# Fitting an antibody Fv to a KOW domain protein from Tumebacillus

This site poses a mixed chemical problem. Loops rich in proline and glycine run beside short strands and the end of a helix, placing nonpolar patches, exposed backbone and charges of both signs close together. A binder has to cover the nonpolar surface without leaving buried polar groups short of partners.

The target is a KOW domain-containing protein from Tumebacillus, possibly just one domain of it: MRPHLGQIVLVTQGKETGNYAVIVGIPGPKTVLLADGAKRKSDAPKRKNLAHIQLLPHRDEVLTAELEQKGQVQNALLRGCLNRFKRSFVQSNDEAKRGSDLSGER

The starting binder is an antibody Fv: VH: EVQLQESGPSLVKPSQTLSLTCSVTGDSNSIKVVSWIRKFPGNKLEYMGYIYPGGFEYYHPSLKSRISITRDTSKNQHYLQLSSVTTEDTATYYCANYALSYWGEGTLVTVSA VL: DIVLTQSPATLSVTPGDSVSLSCRASQSVDDDLHWYQQKSHESPRLLIKYASTLMSGIPSRFSGSGSGTDFTLSINSVETEDFGMYFCQQTYMGQITFGGGTKLEIK

Co-folded model of the target and the binder:
């Protein structure tokens, strides 16, 4: 599987292991640029080697179109994309959290 | 209705630096990454490069020692500098968005003594 | 570097003819192959992205096919406005190159 703009990834090595991020650039054959709209904002993406991420089969179409047209997306769009992904594939396990009306962490 | 417009000199002498500006106008969702492309006499296109946010740049390998692409996003202006030009750099220069779906009109630059 | 070879270099046709333009890559570029048209006195225009996706506003007589190394742009019933240059371009893994072009001209 090759990387695509707008694709969601899991970071598998380094300080940010376990974090989800979005591919916002592909500067060369072995690297990607990652942002999440929070710790890694869109104006300061992080270079990562492909060997240090897991490519996930999730790609936001609106975010991808904005990246292709404009070359950068707003942080809110990045956060929204990742939050929707986490609710769909991660939050289902979080419903086991204790607490009545407490909105658990993800 | 995004518009891109190249500006700069039409004549440059050999050994000088070619400097061009791409101005982006239109919708509030301004283009943030601009690509530079040139078309030689004889209808050959060359992708020259771009710069990503955070200062990550891509340049055509044959130009890497002579090219600089910069931007001022507060002015929606993007800049191309090509140093030590020769007559082989005579071309029409275009700026475009990252996906090359919007192009400027192009500006012919002639390098001649 | 990934080299794109377009053939033929020039294609002379009569309006109404159907034509195919070839682009061959020196190594697989998957579907990261795009087609541009440039008419006289105009800037290049993106026709097809990702080998076969027709851009909005491009006439349906244009189509693209292929993957890997062999790609084709087809024009079904050429119109007088279609004459000009056609370029393929690849973006595989962040590498960006253009083909040498095919000139479509009136016979």
């Amino acid at each position: 599987m090759r990387p695509h703009l707008g694709q969601i990834v899991l970071v598998t090595q380094g300080k940010e292991t376990g974090n989800y991020a979005v591919i916002v650039g592909i500067p060369g054959p072995k690297t990607v640029l990652l942002a999440d709209g929070a710790k890694r904002k869109s104006d300061a993406p992080k270079r990562k080697n492909l060997a240090h991420i897991q490519l996930l089969p999730h790609r936001d179409e609106v975010l991808t179109a904005e990246l292709e047209q404009k070359g950068q997306v707003q942080n809110a769009l990045l956060r929204g994309c990742l939050n929707r992904f986490k609710r769909s594939f991660v939050q289902s396990n979080d419903e086991a959290k204790r607490g009545s009306d407490l909105s658990g962490e993800r | 209705e995004v518009q891109l417009q190249e500006s700069g000199p039409s004549l440059v002498k050999p050994s000088q630096t070619l400097s061009l500006t791409c101005s982006v106008t239109g919708d509030s969702n301004s283009i943030k990454v601009v690509s530079w492309i040139r078309k030689f006499p004889g209808n050959k296109l060359e992708y020259m490069g771009y710069i990503y946010p955070g200062g990550f740049e891509y340049y055509h390998p044959s130009l890497k020692s002579r090219i600089s692409i910069t931007r001022d996003t507060s002015k929606n202006q993007h800049y191309l500098q090509l140093s030590s030009v020769t007559t082989e750099d005579t071309a029409t220069y275009y700026c475009a968005n990252y996906a090359l779906s919007y192009w400027g009109e192009g500006t012919l630059v002639t390098v001649s003594a | 570097d990934i080299v794109l070879t377009q053939s033929p270099a020039t294609l002379s046709v009569t309006p109404g003819d159907s034509v195919s333009l070839s682009c061959r890559a020196s190594q697989s570029v998957d579907d990261d192959l795009h087609w541009y048209q440039q008419k006289s006195h105009e800037s290049p225009r993106l026709l097809i992205k990702y080998a076969s996706t027709l851009m909005s506003g491009i006439p349906s007589r244009f189509s693209g096919s292929g993957s890997g190394t062999d790609f084709t742009l087809s024009i079904n019933s050429v119109e007088t406005e279609d004459f000009g240059m056609y370029f393929c371009q690849q973006t595989y893994m962040g590498q960006i190159t253009f083909g040498g072009g095919t000139k479509l001209e009136i016979k």

Residues are numbered sequentially along each chain, not by an antibody numbering scheme. Every structure and outcome here is a computational prediction, judged at the interface and not measured.

In the starting model, the heavy chain hydrogen-bonds to the backbone of target Asp43, Glu68, Gln69 and Lys70, while light-chain Asp30, Asp31 and Asp32 form salt bridges with target Arg2. Each variant is made from the baseline, meaning the best design so far, and compared with it.

## 1. Heavy-chain G54S

G54S is predicted to be very harmful. In the baseline, this CDR-H2 glycine forms a backbone-to-backbone hydrogen bond with target Asp43. With serine, the complex cannot be modelled reliably. Glycine allows close approaches and backbone angles that other residues resist, and this contact may need either. Gly54 stays.

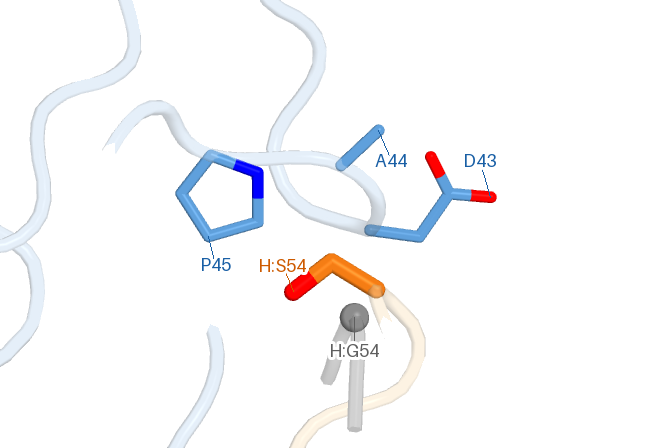
Heavy-chain G54S near target Asp43, Ala44 and Pro45, with the old side chain gray, the new one orange and target residues blue. These views use one predicted model apiece and draw its polar contacts as dashes; a bond that most other predictions lack is treated as absent in the text.

## 2. Heavy-chain N97Y

Predicted affinity is far lower with N97Y. Asn97, in CDR-H3, hydrogen-bonds to the backbone of target Gln69, and the tyrosine variant yields no trustworthy binding mode. A long aromatic side chain probably cannot reproduce the short amide's bond in the same space. The baseline keeps Asn97.

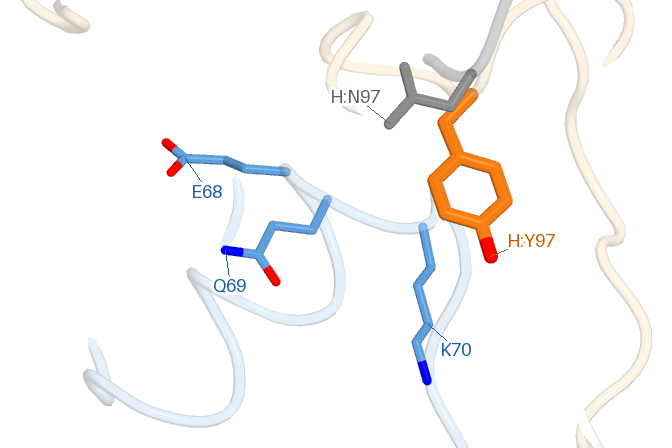
Heavy-chain N97Y beside target Glu68, Gln69 and Lys70.

## 3. Light-chain G94L

The G94L variant is far inferior by the score. Gly94, in CDR-L3, only grazes target Ile26, yet leucine leaves the placement of the Fv uncertain. Sparse contact need not mean spare room: a side chain here may crowd the target or distort the CDR. The glycine is retained.

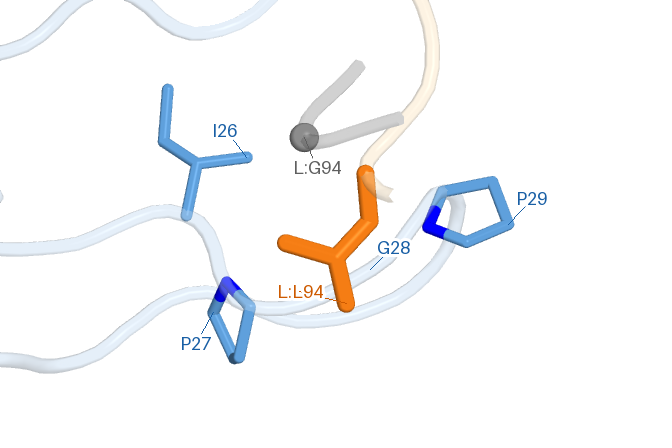
Light-chain G94L, overlaid on the baseline pose, with target Ile26, Pro27, Gly28 and Pro29.

## 4. Heavy-chain Y52A

Y52A is predicted to be helpful. The CDR-H2 tyrosine lies against target Gly25 and Leu33, whereas alanine just brushes Leu33. Meanwhile, heavy-chain Pro53 gains contact with target Pro45. One reading is that the ring is too bulky for this strand surface, and removing it lets the CDR settle. This variant becomes the baseline.

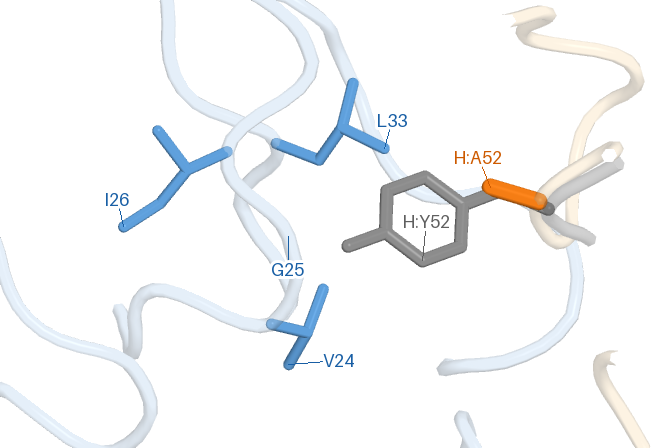
Heavy-chain Y52A with target Val24, Gly25, Ile26 and Leu33.

## 5. Heavy-chain V33I and F56Y

Together, V33I and F56Y make predicted affinity much lower. Val33, in CDR-H1, bonds backbone to backbone with target Lys70 and rests against Gly71. Phe56, in CDR-H2, covers target Leu33, Pro45 and Arg47. The variant has no dependable docked model. The extra carbon might disturb a close fit, or the hydroxyl might be poorly accommodated, but the effects cannot be separated. Neither mutation is kept.

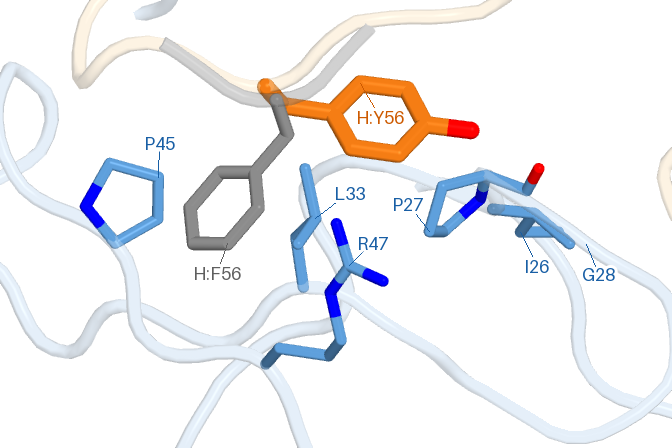
Heavy-chain F56Y, superimposed on the baseline pose, with target Ile26, Pro27, Gly28, Leu33, Pro45 and Arg47.

## 6. Heavy-chain A99S and light-chain D30E

The A99S and D30E pair is predicted to be harmless, with no clear gain. In CDR-H3, Ser99 preserves alanine's backbone bond and contact with target Glu68, and adds a side-chain hydrogen bond to that residue's backbone. In CDR-L1, Glu30 keeps aspartate's salt bridge to target Arg2. Heavy-chain Tyr98 also reaches target Gly71. The added bond may only repay the cost of taking the hydroxyl out of water. The baseline is unchanged.

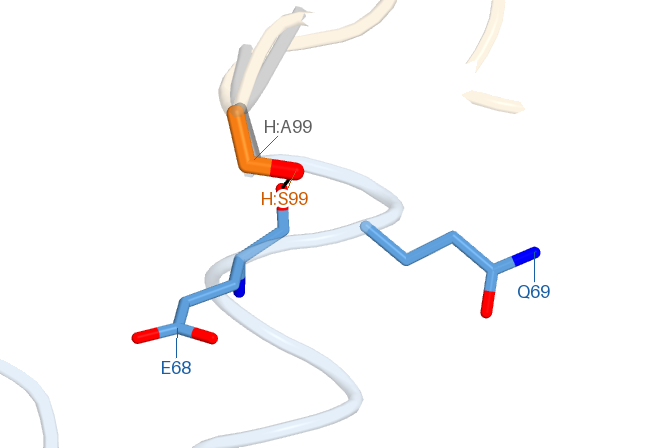
Heavy-chain A99S next to target Glu68 and Gln69.

## 7. Heavy-chain Y50V and light-chain G94E

Combining Y50V with G94E gives a design far inferior by the score. Heavy-chain Tyr50, in CDR-H2, and light-chain Gly94 both skim target Ile26 and Pro27, with the glycine also near Gly28. No credible complex emerges for the variant. Glutamate puts bulk and charge beside a largely nonpolar loop, though losing the tyrosine could matter too. Both mutations are dropped.

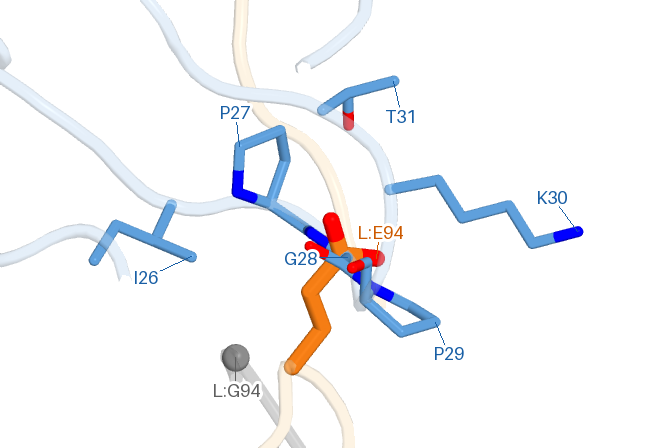
Light-chain G94E, placed on the baseline pose, beside target Ile26 through Thr31.

## 8. Heavy-chain G54K and F56V

G54K with F56V is predicted to be strongly harmful. Lys54 touches target Ala44 but loses glycine's backbone bond to Asp43. Val56 retains Leu33 while giving up Pro45 and Arg47. Heavy-chain Pro53 also leaves target Pro45 and Gln72, and Tyr98 trades Leu5 for Gly71. CDR-H2 seems to loosen, which fits the G54S result, although valine may share responsibility. The baseline stands.

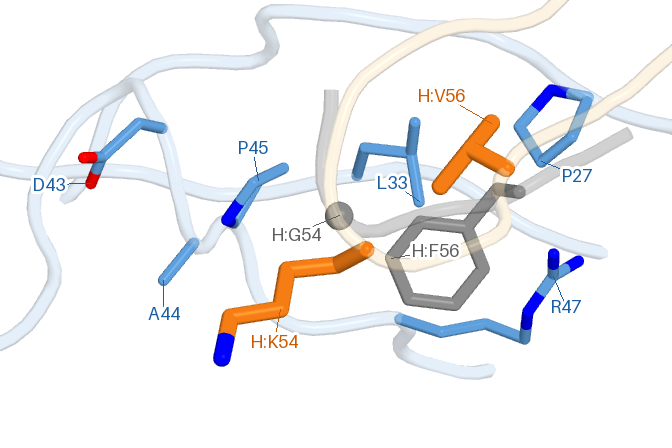
Heavy-chain G54K and F56V with target Pro27, Leu33, Asp43, Ala44, Pro45 and Arg47.

## 9. Heavy-chain P53A

Predicted affinity is about the same with P53A. Alanine meets target Asp43, Pro45 and Gln72 just as proline does, and heavy-chain Tyr98 picks up Gly71. A small nonpolar residue appears sufficient at this CDR-H2 position, even without the ring's rigidity. With no advantage to alanine, Pro53 remains.

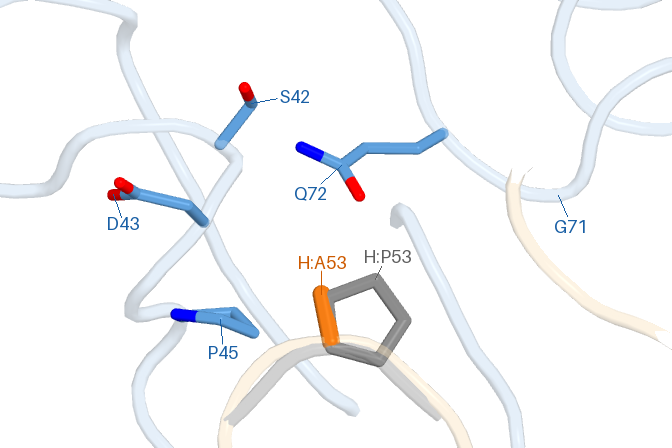
Heavy-chain P53A among target Ser42, Asp43, Pro45, Gly71 and Gln72.

## 10. Heavy-chain F56R and light-chain Y50L

The variant carrying F56R and Y50L is superior by the score. Arg56 gives up phenylalanine's contacts with target Leu33 and Pro45 and lies against Arg47, despite their like charges. Light-chain Leu50, in CDR-L2, loses tyrosine's hydrogen bond to target Glu68 and only glances off Arg2.

Those local changes do not explain the gain, but nearby ones might. Heavy-chain Tyr58 now covers target Pro27 and Leu33, and Tyr98 hydrogen-bonds to the backbone of Ile26, suggesting that the interface has resettled. Neither mutation can be credited alone, and both enter the baseline.

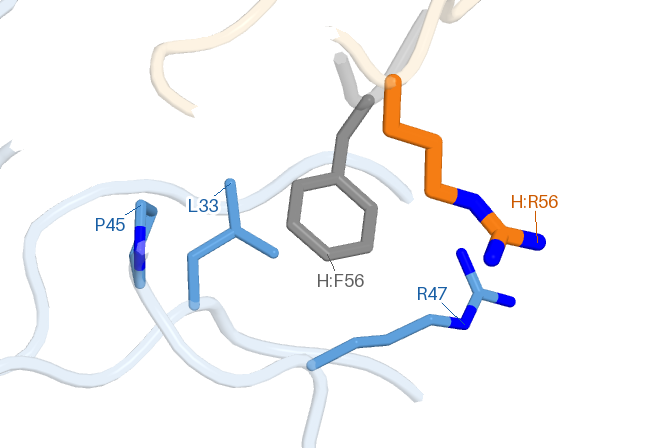
Heavy-chain F56R with target Leu33, Pro45 and Arg47.

## 11. Heavy-chain Y50I and A99P

With Y50I and A99P, predicted affinity is far lower. The baseline's Tyr50 lightly touches target Ile26 and Pro27, while Ala99 sits against Glu68 and bonds to its backbone. The variant's binding geometry is unresolved. Proline lacks a backbone NH and restricts the loop, so it could break that bond, but Ile50 may also contribute. Neither is carried forward.

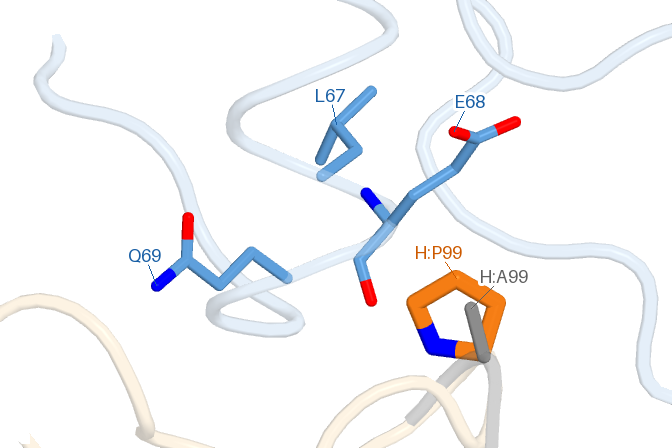
Heavy-chain A99P, overlaid on the baseline pose, with target Leu67, Glu68 and Gln69.

## 12. Light-chain D30E and G94I

D30E plus G94I is predicted to be highly harmful. The Fv docks differently: position 30 goes from touching target Arg2 to a salt bridge with Lys41, and position 94 leaves the Ile26 to Gly28 stretch for Ala76. Since D30E was tolerated in an earlier pair and G94L failed alone, isoleucine is the likelier cause. The baseline keeps Asp30 and Gly94.

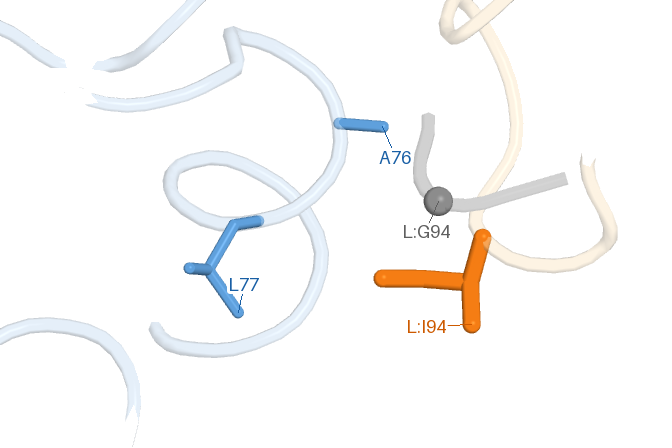
Light-chain G94I near target Ala76 and Leu77, with the baseline binder laid onto the variant's pose.

## 13. Light-chain Y92H

Y92H is roughly level with the baseline by the score. Tyr92, in CDR-L3, rests against target Arg2. The smaller histidine hardly reaches it, and light-chain Met93 loses its Arg2 contact too. This packing seems to add little, perhaps because the neighboring aspartates already hold the arginine. Tyr92 stays.

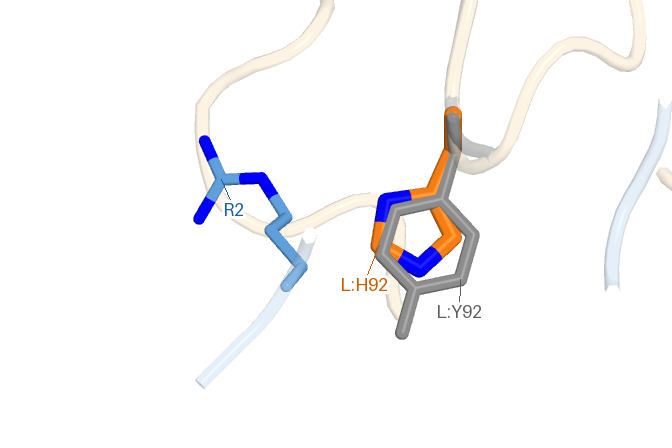
Light-chain Y92H beside target Arg2.

## 14. Heavy-chain A52Q and Y98W

Predicted affinity is much lower for A52Q with Y98W. Ala52 has only marginal contact with target Leu33, while Tyr98, in CDR-H3, touches Leu5 and Gly71 and bonds to the Ile26 backbone. The variant cannot be positioned with confidence. Glutamine restores bulk where trimming helped, and tryptophan is larger than tyrosine and lacks its hydroxyl, so either could be responsible. Both are discarded.

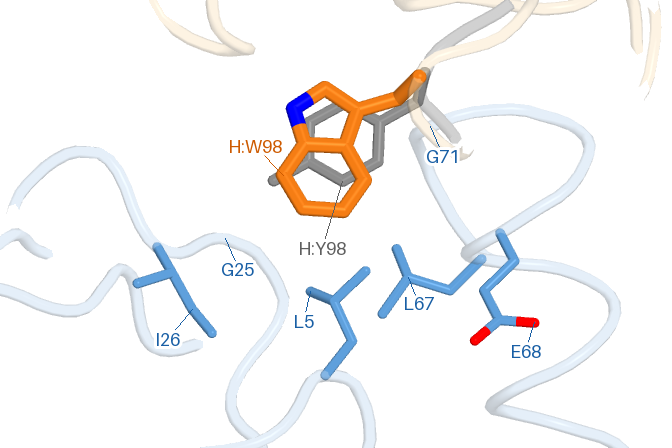
Heavy-chain Y98W with target Leu5, Gly25, Ile26, Leu67, Glu68 and Gly71.

## 15. Heavy-chain A99R and light-chain Q95Y

A99R and Q95Y together are far inferior by the score. In the baseline, Ala99 bonds to the backbone of target Glu68, and Gln95, in CDR-L3, leans on target Pro29. Arginine near glutamate and tyrosine near proline sound complementary, yet no reliable complex results. One or both may be too large for the space. The baseline is retained.

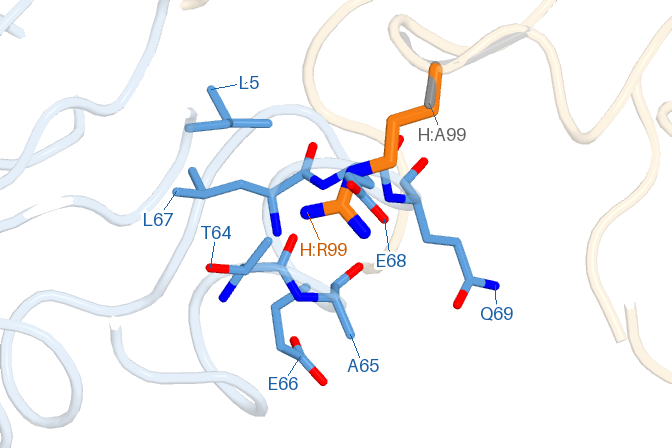
Heavy-chain A99R, superimposed on the baseline pose, with target Leu5 and Thr64 through Gln69.

## What this target wants

The best design is variant 10, which carries heavy-chain Y52A and F56R and light-chain Y50L. It is far superior to the start by the score, and its interface is predicted with confidence.

Its sequence is: VH: EVQLQESGPSLVKPSQTLSLTCSVTGDSNSIKVVSWIRKFPGNKLEYMGYIAPGGREYYHPSLKSRISITRDTSKNQHYLQLSSVTTEDTATYYCANYALSYWGEGTLVTVSA VL: DIVLTQSPATLSVTPGDSVSLSCRASQSVDDDLHWYQQKSHESPRLLIKLASTLMSGIPSRFSGSGSGTDFTLSINSVETEDFGMYFCQQTYMGQITFGGGTKLEIK

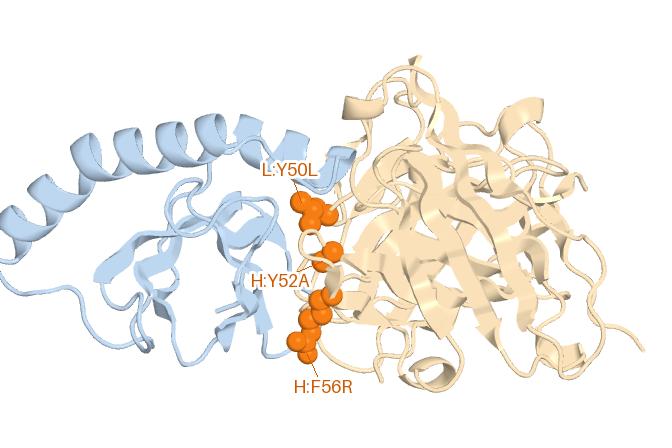
The final complex, with the target pale blue, the binder pale orange and side chains that differ from the start as orange spheres.

The predictions favor a close fit to the target's backbone. Heavy-chain Lys32 and Val33 bond to target Lys70, Gly54 to Asp43, Asn97 to Gln69, and Ala99 to Glu68. On the heavy chain, that argues for glycine at 54, asparagine at 97, and small residues at 52, 53 and 99. Tyrosines suit heavy-chain 58 and 98, covering target Pro27, Leu33 and Leu5, with Tyr98 also bonding to Ile26.

The light chain supplies the modelled salt bridges, with Asp31 and Asp32 meeting target Arg2 and framework Lys49 meeting Glu68, while Met93 and Gln95 cover Pro29. Light-chain 30 and 92 appear to allow modest changes. Heavy-chain Arg56 and light-chain Leu50 are supported only as a pair.

The predictions argue against replacing heavy-chain Gly54 or light-chain Gly94, and against a large ring at heavy-chain 52 or 97. Proline or arginine at heavy-chain 99 and loss of heavy-chain Tyr50 are also suspect, though each appears only alongside another mutation.